Side-chain swaps in a nanobody against a bacterial DUF2958 protein

This site on a bacterial DUF2958 domain-containing protein poses a mixed chemical problem. Aspartates and glutamates, which are costly to strip of water, lie among nonpolar side chains across several strands, loops and a short helical stretch. A nanobody must cover the nonpolar surface while accommodating the charges. All structures and binding effects here are computed, not measured, and may be mistaken.

Target sequence: MGSQEECEDPILHVKFFTPDGGWTWYVVEGEPLPDRDYLFYGYVIGAEPEWGNFTLSELQSVRGKFNLPVERELWFEPTPFSVIEKRGY

Starting nanobody: QVQLVESGGGVVQPGRSLRLSCAASGSTLNNYLMGWYRQAPGKQRELVASIIVRIDRTNYADSVKGRFTISRDNSKNTMYLQMNSLKPEDTAVYYCYALRLFSPSPPSPRGARYWGQGTQVTVSS

Predicted complex (target, then binder):
Amino acid sequence: MGSQEECEDPILHVKFFTPDGGWTWYVVEGEPLPDRDYLFYGYVIGAEPEWGNFTLSELQSVRGKFNLPVERELWFEPTPFSVIEKRGY
Amino acid sequence: QVQLVESGGGVVQPGRSLRLSCAASGSTLNNYLMGWYRQAPGKQRELVASIIVRIDRTNYADSVKGRFTISRDNSKNTMYLQMNSLKPEDTAVYYCYALRLFSPSPPSPRGARYWGQGTQVTVSS
Repeated sequence: MGSQEECEDPILHVKFFTPDGGWTWYVVEGEPLPDRDYLFYGYVIGAEPEWGNFTLSELQSVRGKFNLPVERELWFEPTPFSVIEKRGY
Repeated sequence: QVQLVESGGGVVQPGRSLRLSCAASGSTLNNYLMGWYRQAPGKQRELVASIIVRIDRTNYADSVKGRFTISRDNSKNTMYLQMNSLKPEDTAVYYCYALRLFSPSPPSPRGARYWGQGTQVTVSS
């Protein structure tokens, strides 16, 4: 076992994706905002992979090439970031 | 780096109005969640109104909905909170707040959060 668990290898709890646009958002943590919105922090794979904040309402505003909305991956299980980083997605 | 300066606080009677201003400098705010938090003595800081600038989405806490309105003036890089029908329970220090949201260009920020110094609002008869 010997590998160090770092604070930079957080657990990803939720996955959102564009069915028609090649973007993926992984959620590490979140907090509610007023008016049924949420603030998320996580890992976003689009043009380049980046860490950042995003909101549920932003995700709801996104449409891909065929005007399809963002979807939540229903069967996504909590996954360490390092697992995703090795896969590239 | 973003700097936020609040103004417009004061002492008013119940039922009256105040308009808070938050002047931002150091960056354009298109990729930000902007908002107003308040903190009454002995209570936790709470978000009362916010705007997601890029998509023009506003959010309000139930306790202020219908009475408070958040808005922006892009030419002045300034956010406002119009507070109508003020109640004694609105008494608090109000803080301007900015949080960098993900942007595809330029690279994502490092979760920078910015706070103003606060402005006191007191509603008392």

Numbering is sequential along each chain, with no antibody scheme applied. Swaps are always in the binder, and each candidate is made from and compared with the current lead, initially the starting nanobody.

1. L99V shortens a CDR3 leucine that rests against target L39 and N53. Predicted affinity is essentially unchanged, and the starting design remains the lead. Valine reaches only L39. Elsewhere, binder R113 gains a salt bridge to target E31 and binder R57 loses its hydrogen bond to target D35, changes that may offset each other.

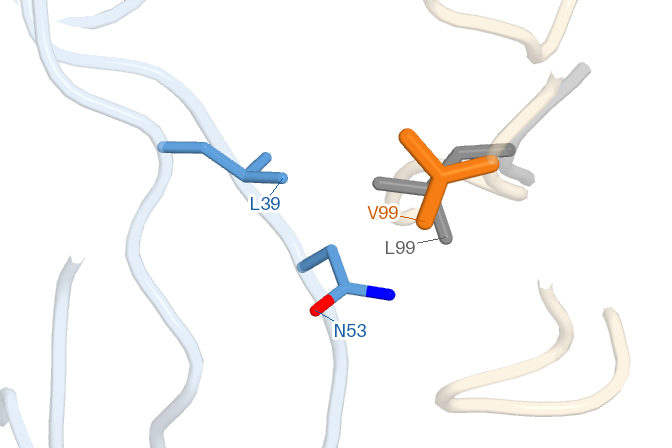
L99V beside target L39 and N53, with the old side chain gray, the new one orange and target residues blue. The close-ups each come from a single predicted structure, whose polar contacts are dashed; the discussion ignores those that don't recur across predictions.

2. I55N puts an amide in place of a CDR2 isoleucine lying along the target's helical S57, E58 and S61. The candidate is a far poorer predicted binder and is dropped. No reliable bound arrangement emerges, so its contacts cannot be read. Asparagine plausibly lacks the nonpolar surface needed to sit against this helix.

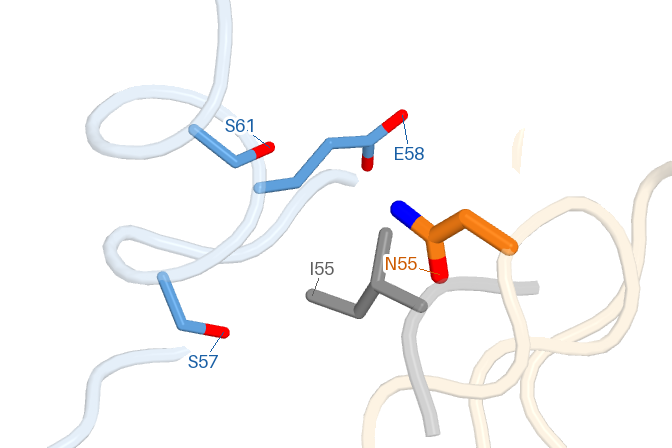
I55N with target S57, E58 and S61.

3. I52T introduces a smaller, polar side chain in CDR2, where isoleucine touches target T55 and E58. Predicted affinity increases, and this candidate becomes the current lead. Threonine retains only the E58 contact, while binder L33 now meets target L33 and L39. That added nonpolar packing may contribute, but the contacts show no advantage in threonine itself.

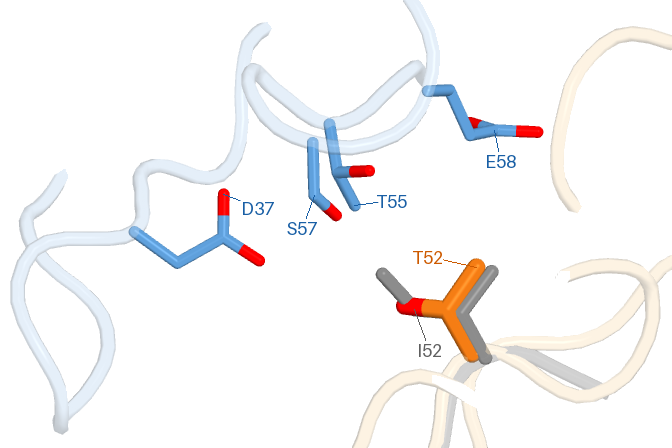
I52T with target D37, T55, S57 and E58.

4. L33S replaces the CDR1 leucine now nestled against target L33 and L39. The swap is predicted to diminish binding sharply and is not kept. The complex can no longer be modelled with confidence. A small hydroxyl side chain probably cannot cover the two target leucines, and it may also support the binder's own loops less well.

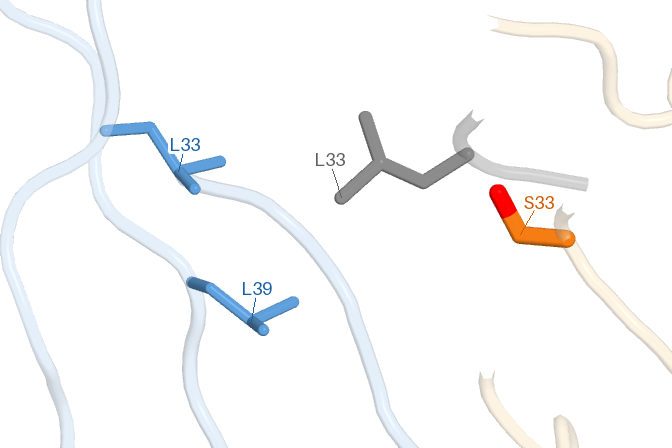
L33S with target L33 and L39.

5. R113V removes a CDR3 arginine that, in the current lead, forms a salt bridge with target E5. The result is a poorer predicted binder, so arginine stays. Valine finds no lasting partner, and binder P107 loses contact with target E50. The likely cost is the loss of a long, positive side chain able to reach an acidic loop.

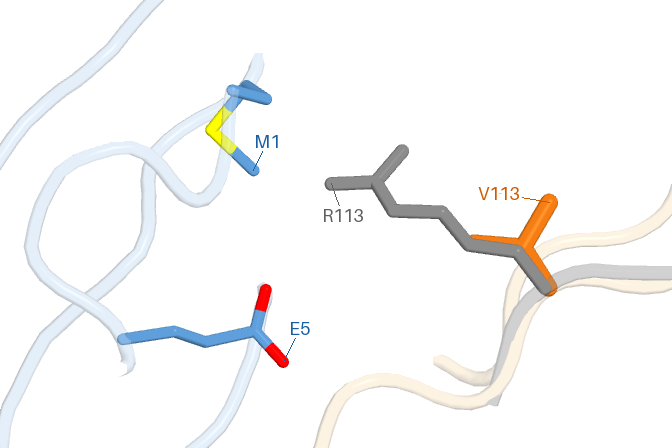
R113V with target M1 and E5.

6. N59Q lengthens by one methylene a CDR2 residue that contacts target P34 and D35. Predicted affinity decreases, and the lead stands. Glutamine lies against target L33 and P34 and donates a hydrogen bond to D37. These reasonable contacts do not explain the decline, although ordering a more flexible side chain may carry a cost.

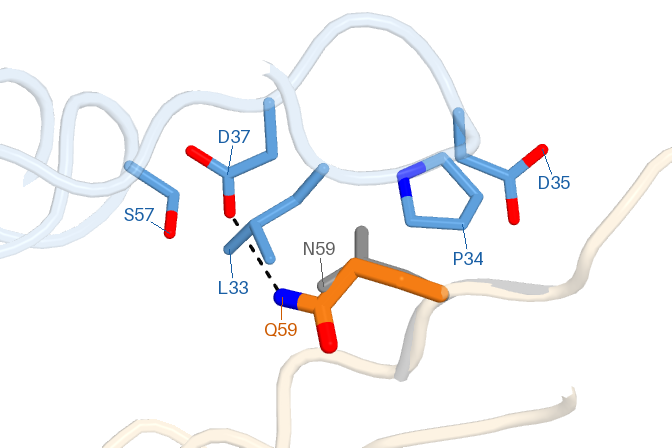
N59Q with target L33, P34, D35, D37 and S57.

7. F102V trims a CDR3 aromatic ring that touches target W23, V44 and E50, at a position whose backbone hydrogen-bonds to that of target N53. This is predicted to boost binding, and the candidate takes over as lead. Valine keeps V44, E50 and the backbone bond, exchanging W23 for G52. Binder L33, P107 and R110 lose contacts with target L33, E50 and Y41, respectively. The gain may therefore reflect fit more than contact area, since a compact, β-branched residue suits backbone pairing with a strand.

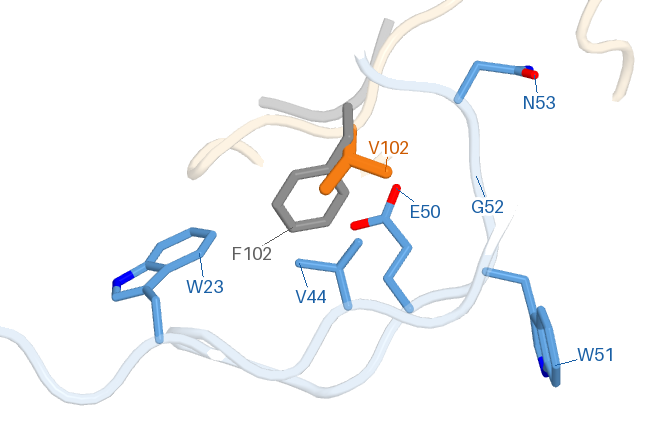
F102V with target W23, V44, E50, G52 and N53.

8. R57H exchanges a CDR2 arginine that hydrogen-bonds to the backbone of target D35 and leans on target S57. Predicted binding holds level, and the swap is not adopted. Histidine keeps the S57 contact without the bond, while binder I55, N59 and V102 add contacts with target S61, D37 and N53, respectively. The arginine's bond appears dispensable or readily compensated.

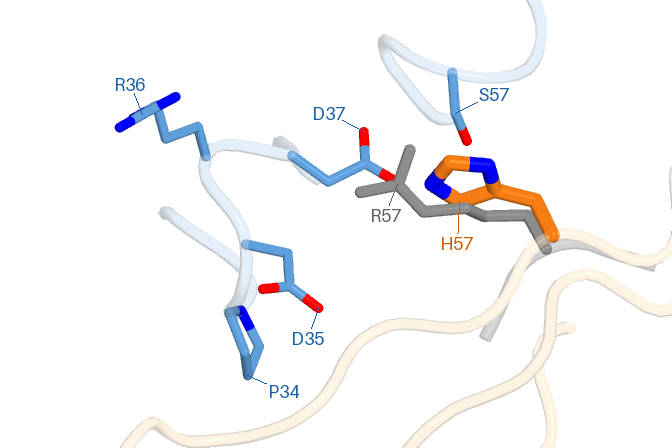
R57H with target P34, D35, D37 and S57.

9. R54Y/R57D replaces two CDR2 arginines, the first salt-bridged to target E58 and the second engaging target D35 and S57. Predicted affinity decreases steeply, and both arginines are retained. Y54 touches and hydrogen-bonds to E58 but offers no charge pairing. Binder D57 bonds to target S57 yet sits close to the like-charged target D37. Lost attraction and new repulsion are both plausible causes, and this candidate cannot separate them.

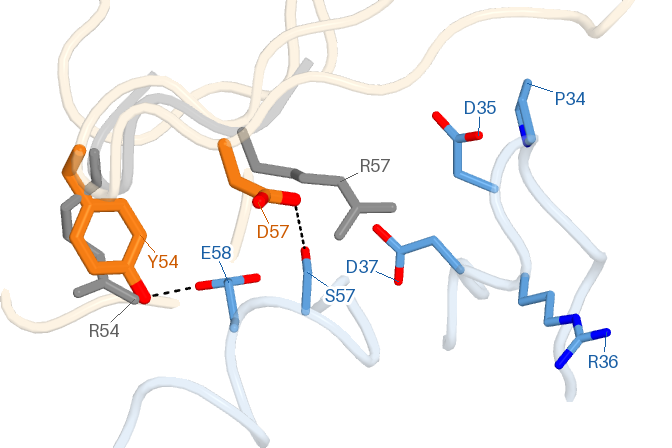
R54Y/R57D with target D35, D37, S57 and E58.

10. P104G/P106E replaces two CDR3 prolines, neither of which has a persistent target contact. The candidate is a better predicted binder and becomes the current lead. The backbone of G104 hydrogen-bonds to the backbones of target A47 and E48 and also to E50, whereas E106 only grazes target E50. Glycine supplies an amide hydrogen and a freedom of shape that proline lacks, which may let the loop settle here, but neither swap is tested alone.

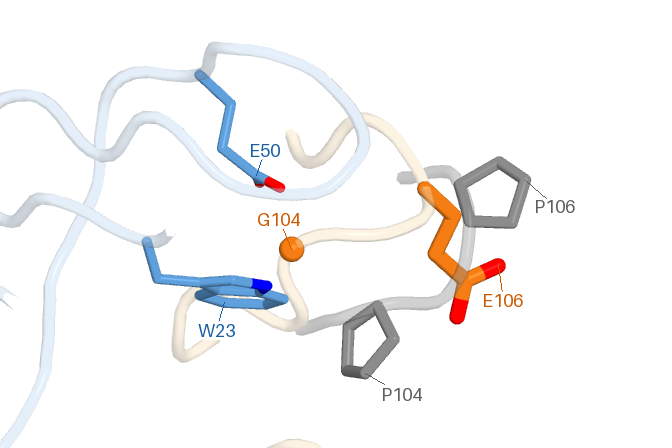
P104G/P106E with target W23 and E50.

11. L99V returns in the altered CDR3, where leucine still meets target L39 and N53. Again predicted affinity hardly moves, and leucine stays. This time valine holds both contacts. Binder L33 regains target L33 and L39, and the backbone of binder R100 bonds to target N53, but binder G104 loses its bonds to target A47 and E48. Either aliphatic residue seems adequate.

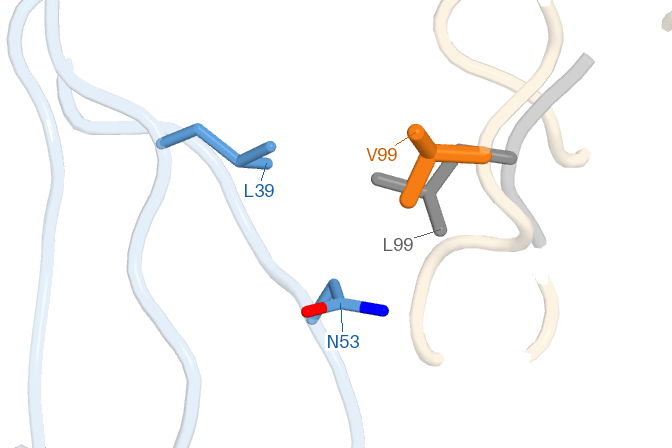
L99V with target L39 and N53.

12. T52S removes a methyl group from the CDR2 threonine that abuts target E58. The swap is predicted to diminish binding and is set aside. Serine scarcely reaches E58. Because the hydroxyl survives, the decline suggests that the branched shape and its bulk are what matter here.

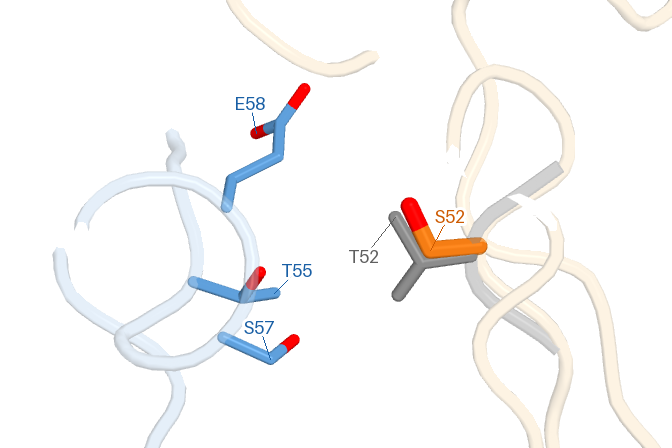
T52S with target T55, S57 and E58.

13. N30R adds a positive charge in CDR1, at a position with no regular target partner. The candidate is neither a better nor a poorer predicted binder, and the lead is unchanged. Arginine also makes no sustained contact. Even against an acidic target, extra charge apparently offers little without a partner in reach.

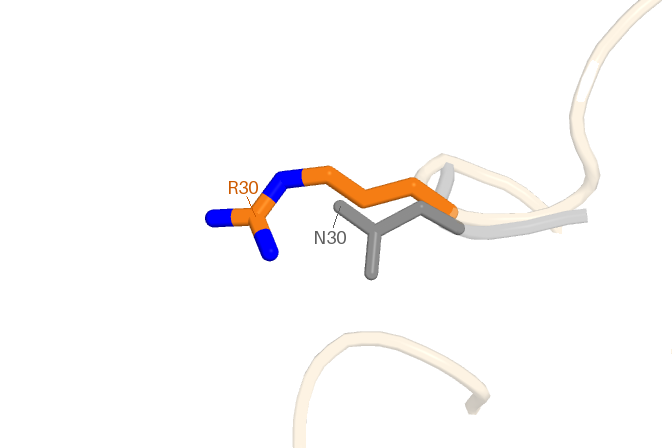
N30R, with no target residue near enough to be drawn.

14. S103L/E106Y enlarges two CDR3 residues, a serine that brushes target W23 and E50 and a glutamate that brushes E50. This is a much poorer predicted binder and is discarded. L103 contacts target W25 and E58, Y106 only skims target E48 and E50, and binder G104 loses its bonds to target A47, E48 and E50. The added bulk may displace the loop, though the effect cannot be assigned to either swap.

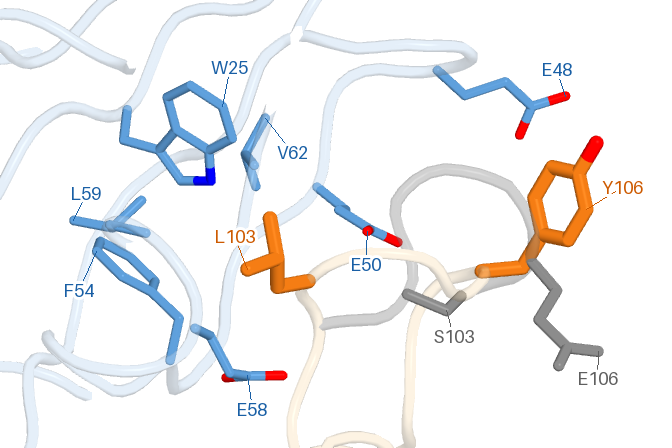
S103L/E106Y with target W25, E48, E50, F54 and E58.

15. T52I restores the original isoleucine where threonine touches target E58. Predicted affinity stays about the same, so threonine is carried forward. Isoleucine contacts both target T55 and E58. Threonine's earlier advantage does not reappear with the altered CDR3, suggesting that it depends on the rest of the design.

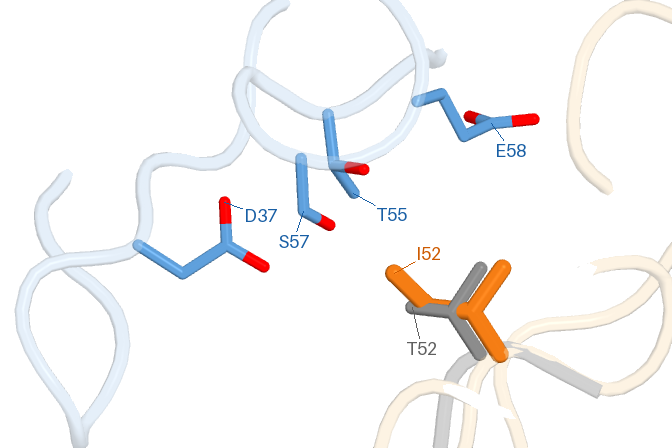
T52I with target D37, T55, S57 and E58.

16. R57K keeps the positive charge of the CDR2 residue that bonds to the backbone of target D35 and contacts target S57. No appreciable change in binding is predicted, and the lead keeps arginine. Lysine, like histidine, preserves only the S57 contact, further evidence that the hydrogen bond is optional.

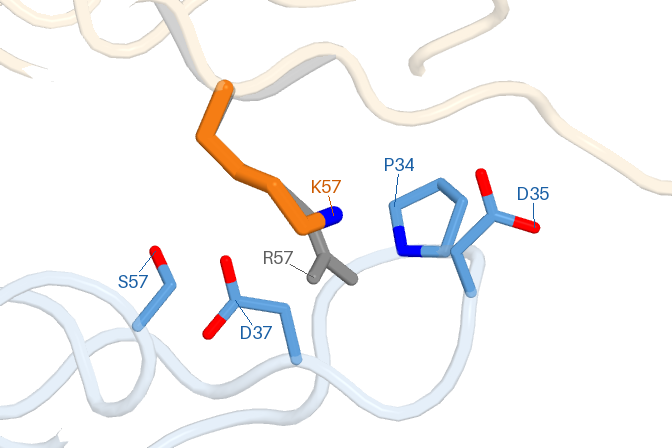
R57K with target P34, D35, D37 and S57.

17. N59H places a ring where the CDR2 asparagine touches target P34 and D35 and now hydrogen-bonds to D37. The two designs are comparable predicted binders, and the lead stands. Histidine lies against target L33, P34 and D37 and keeps the bond. It gives up D35 just as glutamine does, so that loss is unlikely to explain candidate 6; its greater rigidity may be the difference.

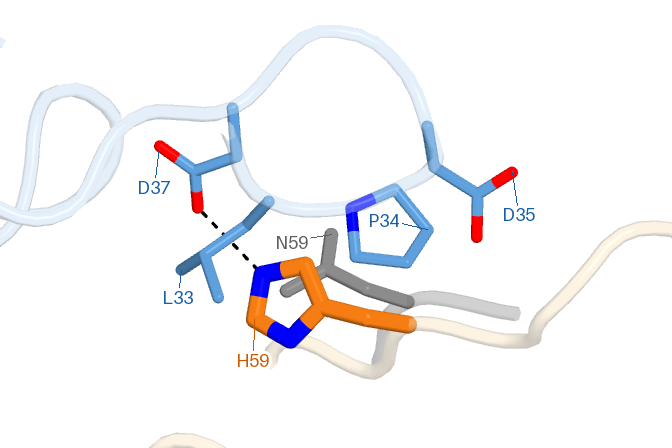
N59H with target L33, P34, D35 and D37.

18. S108H enlarges a CDR3 serine that hydrogen-bonds to target E50. Predicted affinity is little altered, and serine is retained. Histidine bonds to the same glutamate, so the position seems to accept polar partners of quite different sizes.

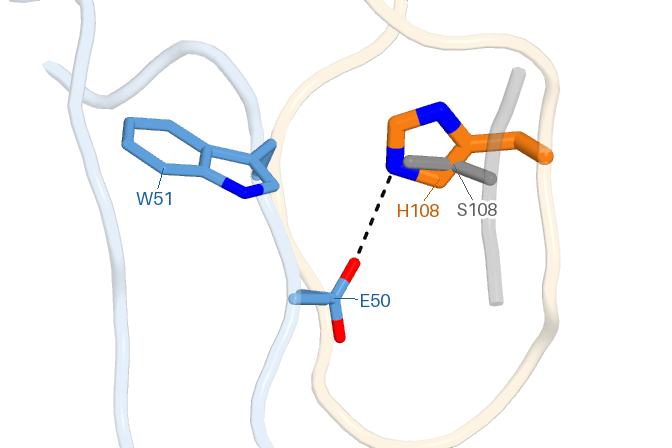
S108H with target E50 and W51.

19. T52V exchanges hydroxyl for methyl in the CDR2 residue next to target E58. The swap is predicted to leave binding much as it is and is not adopted. Valine touches target T55 and E58. With threonine, isoleucine and valine comparable in this background and serine poorer, β-branching appears more important than polarity.

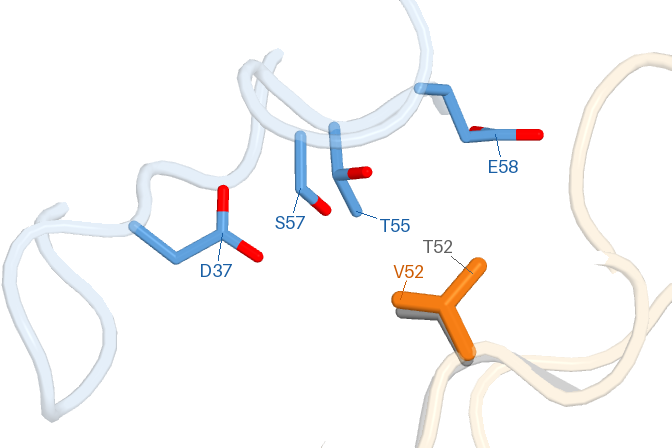
T52V with target D37, T55, S57 and E58.

The best design overall is candidate 10, which carries I52T/F102V/P104G/P106E. It is a far better predicted binder than the starting nanobody, and its interface is modelled with confidence.

Final nanobody: QVQLVESGGGVVQPGRSLRLSCAASGSTLNNYLMGWYRQAPGKQRELVASITVRIDRTNYADSVKGRFTISRDNSKNTMYLQMNSLKPEDTAVYYCYALRLVSGSEPSPRGARYWGQGTQVTVSS

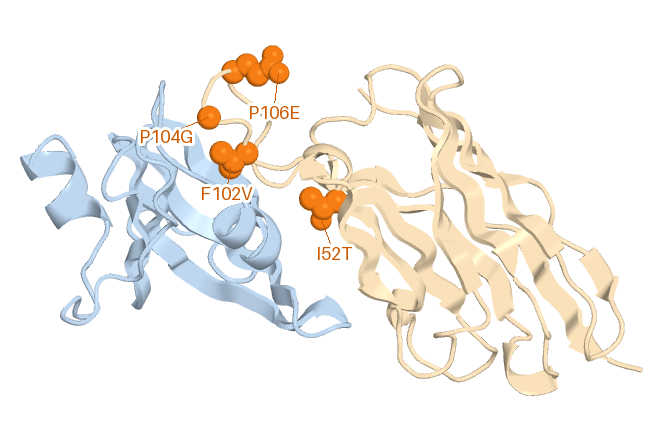
The final complex, with the target pale blue, the binder pale orange and side chains that differ from the start as orange spheres.

Against the target's helix, the predictions favor a β-branched residue at binder position 52 and nonpolar isoleucine at 55, with R54 pairing with target E58. Around target P34, D35 and D37, they accept asparagine or histidine at 59 and arginine, lysine or histidine at 57. Framework residues L47, Y60 and K65 also contact this patch but are untested. Near target L39, they favor leucine at binder position 33 and either leucine or valine at 99.

In CDR3, the predictions favor compact valine at 102, backbone-paired with target N53, and G104 with E106 in place of the prolines. They also favor a hydrogen-bonding residue at 108 for target E50 and arginine at 113 for target E5. They disfavor serine at 33 or 52, asparagine at 55, glutamine at 59, valine at 113, the combined replacement of the arginines at 54 and 57 by tyrosine and aspartate, and bulky residues at 103 and 106 together.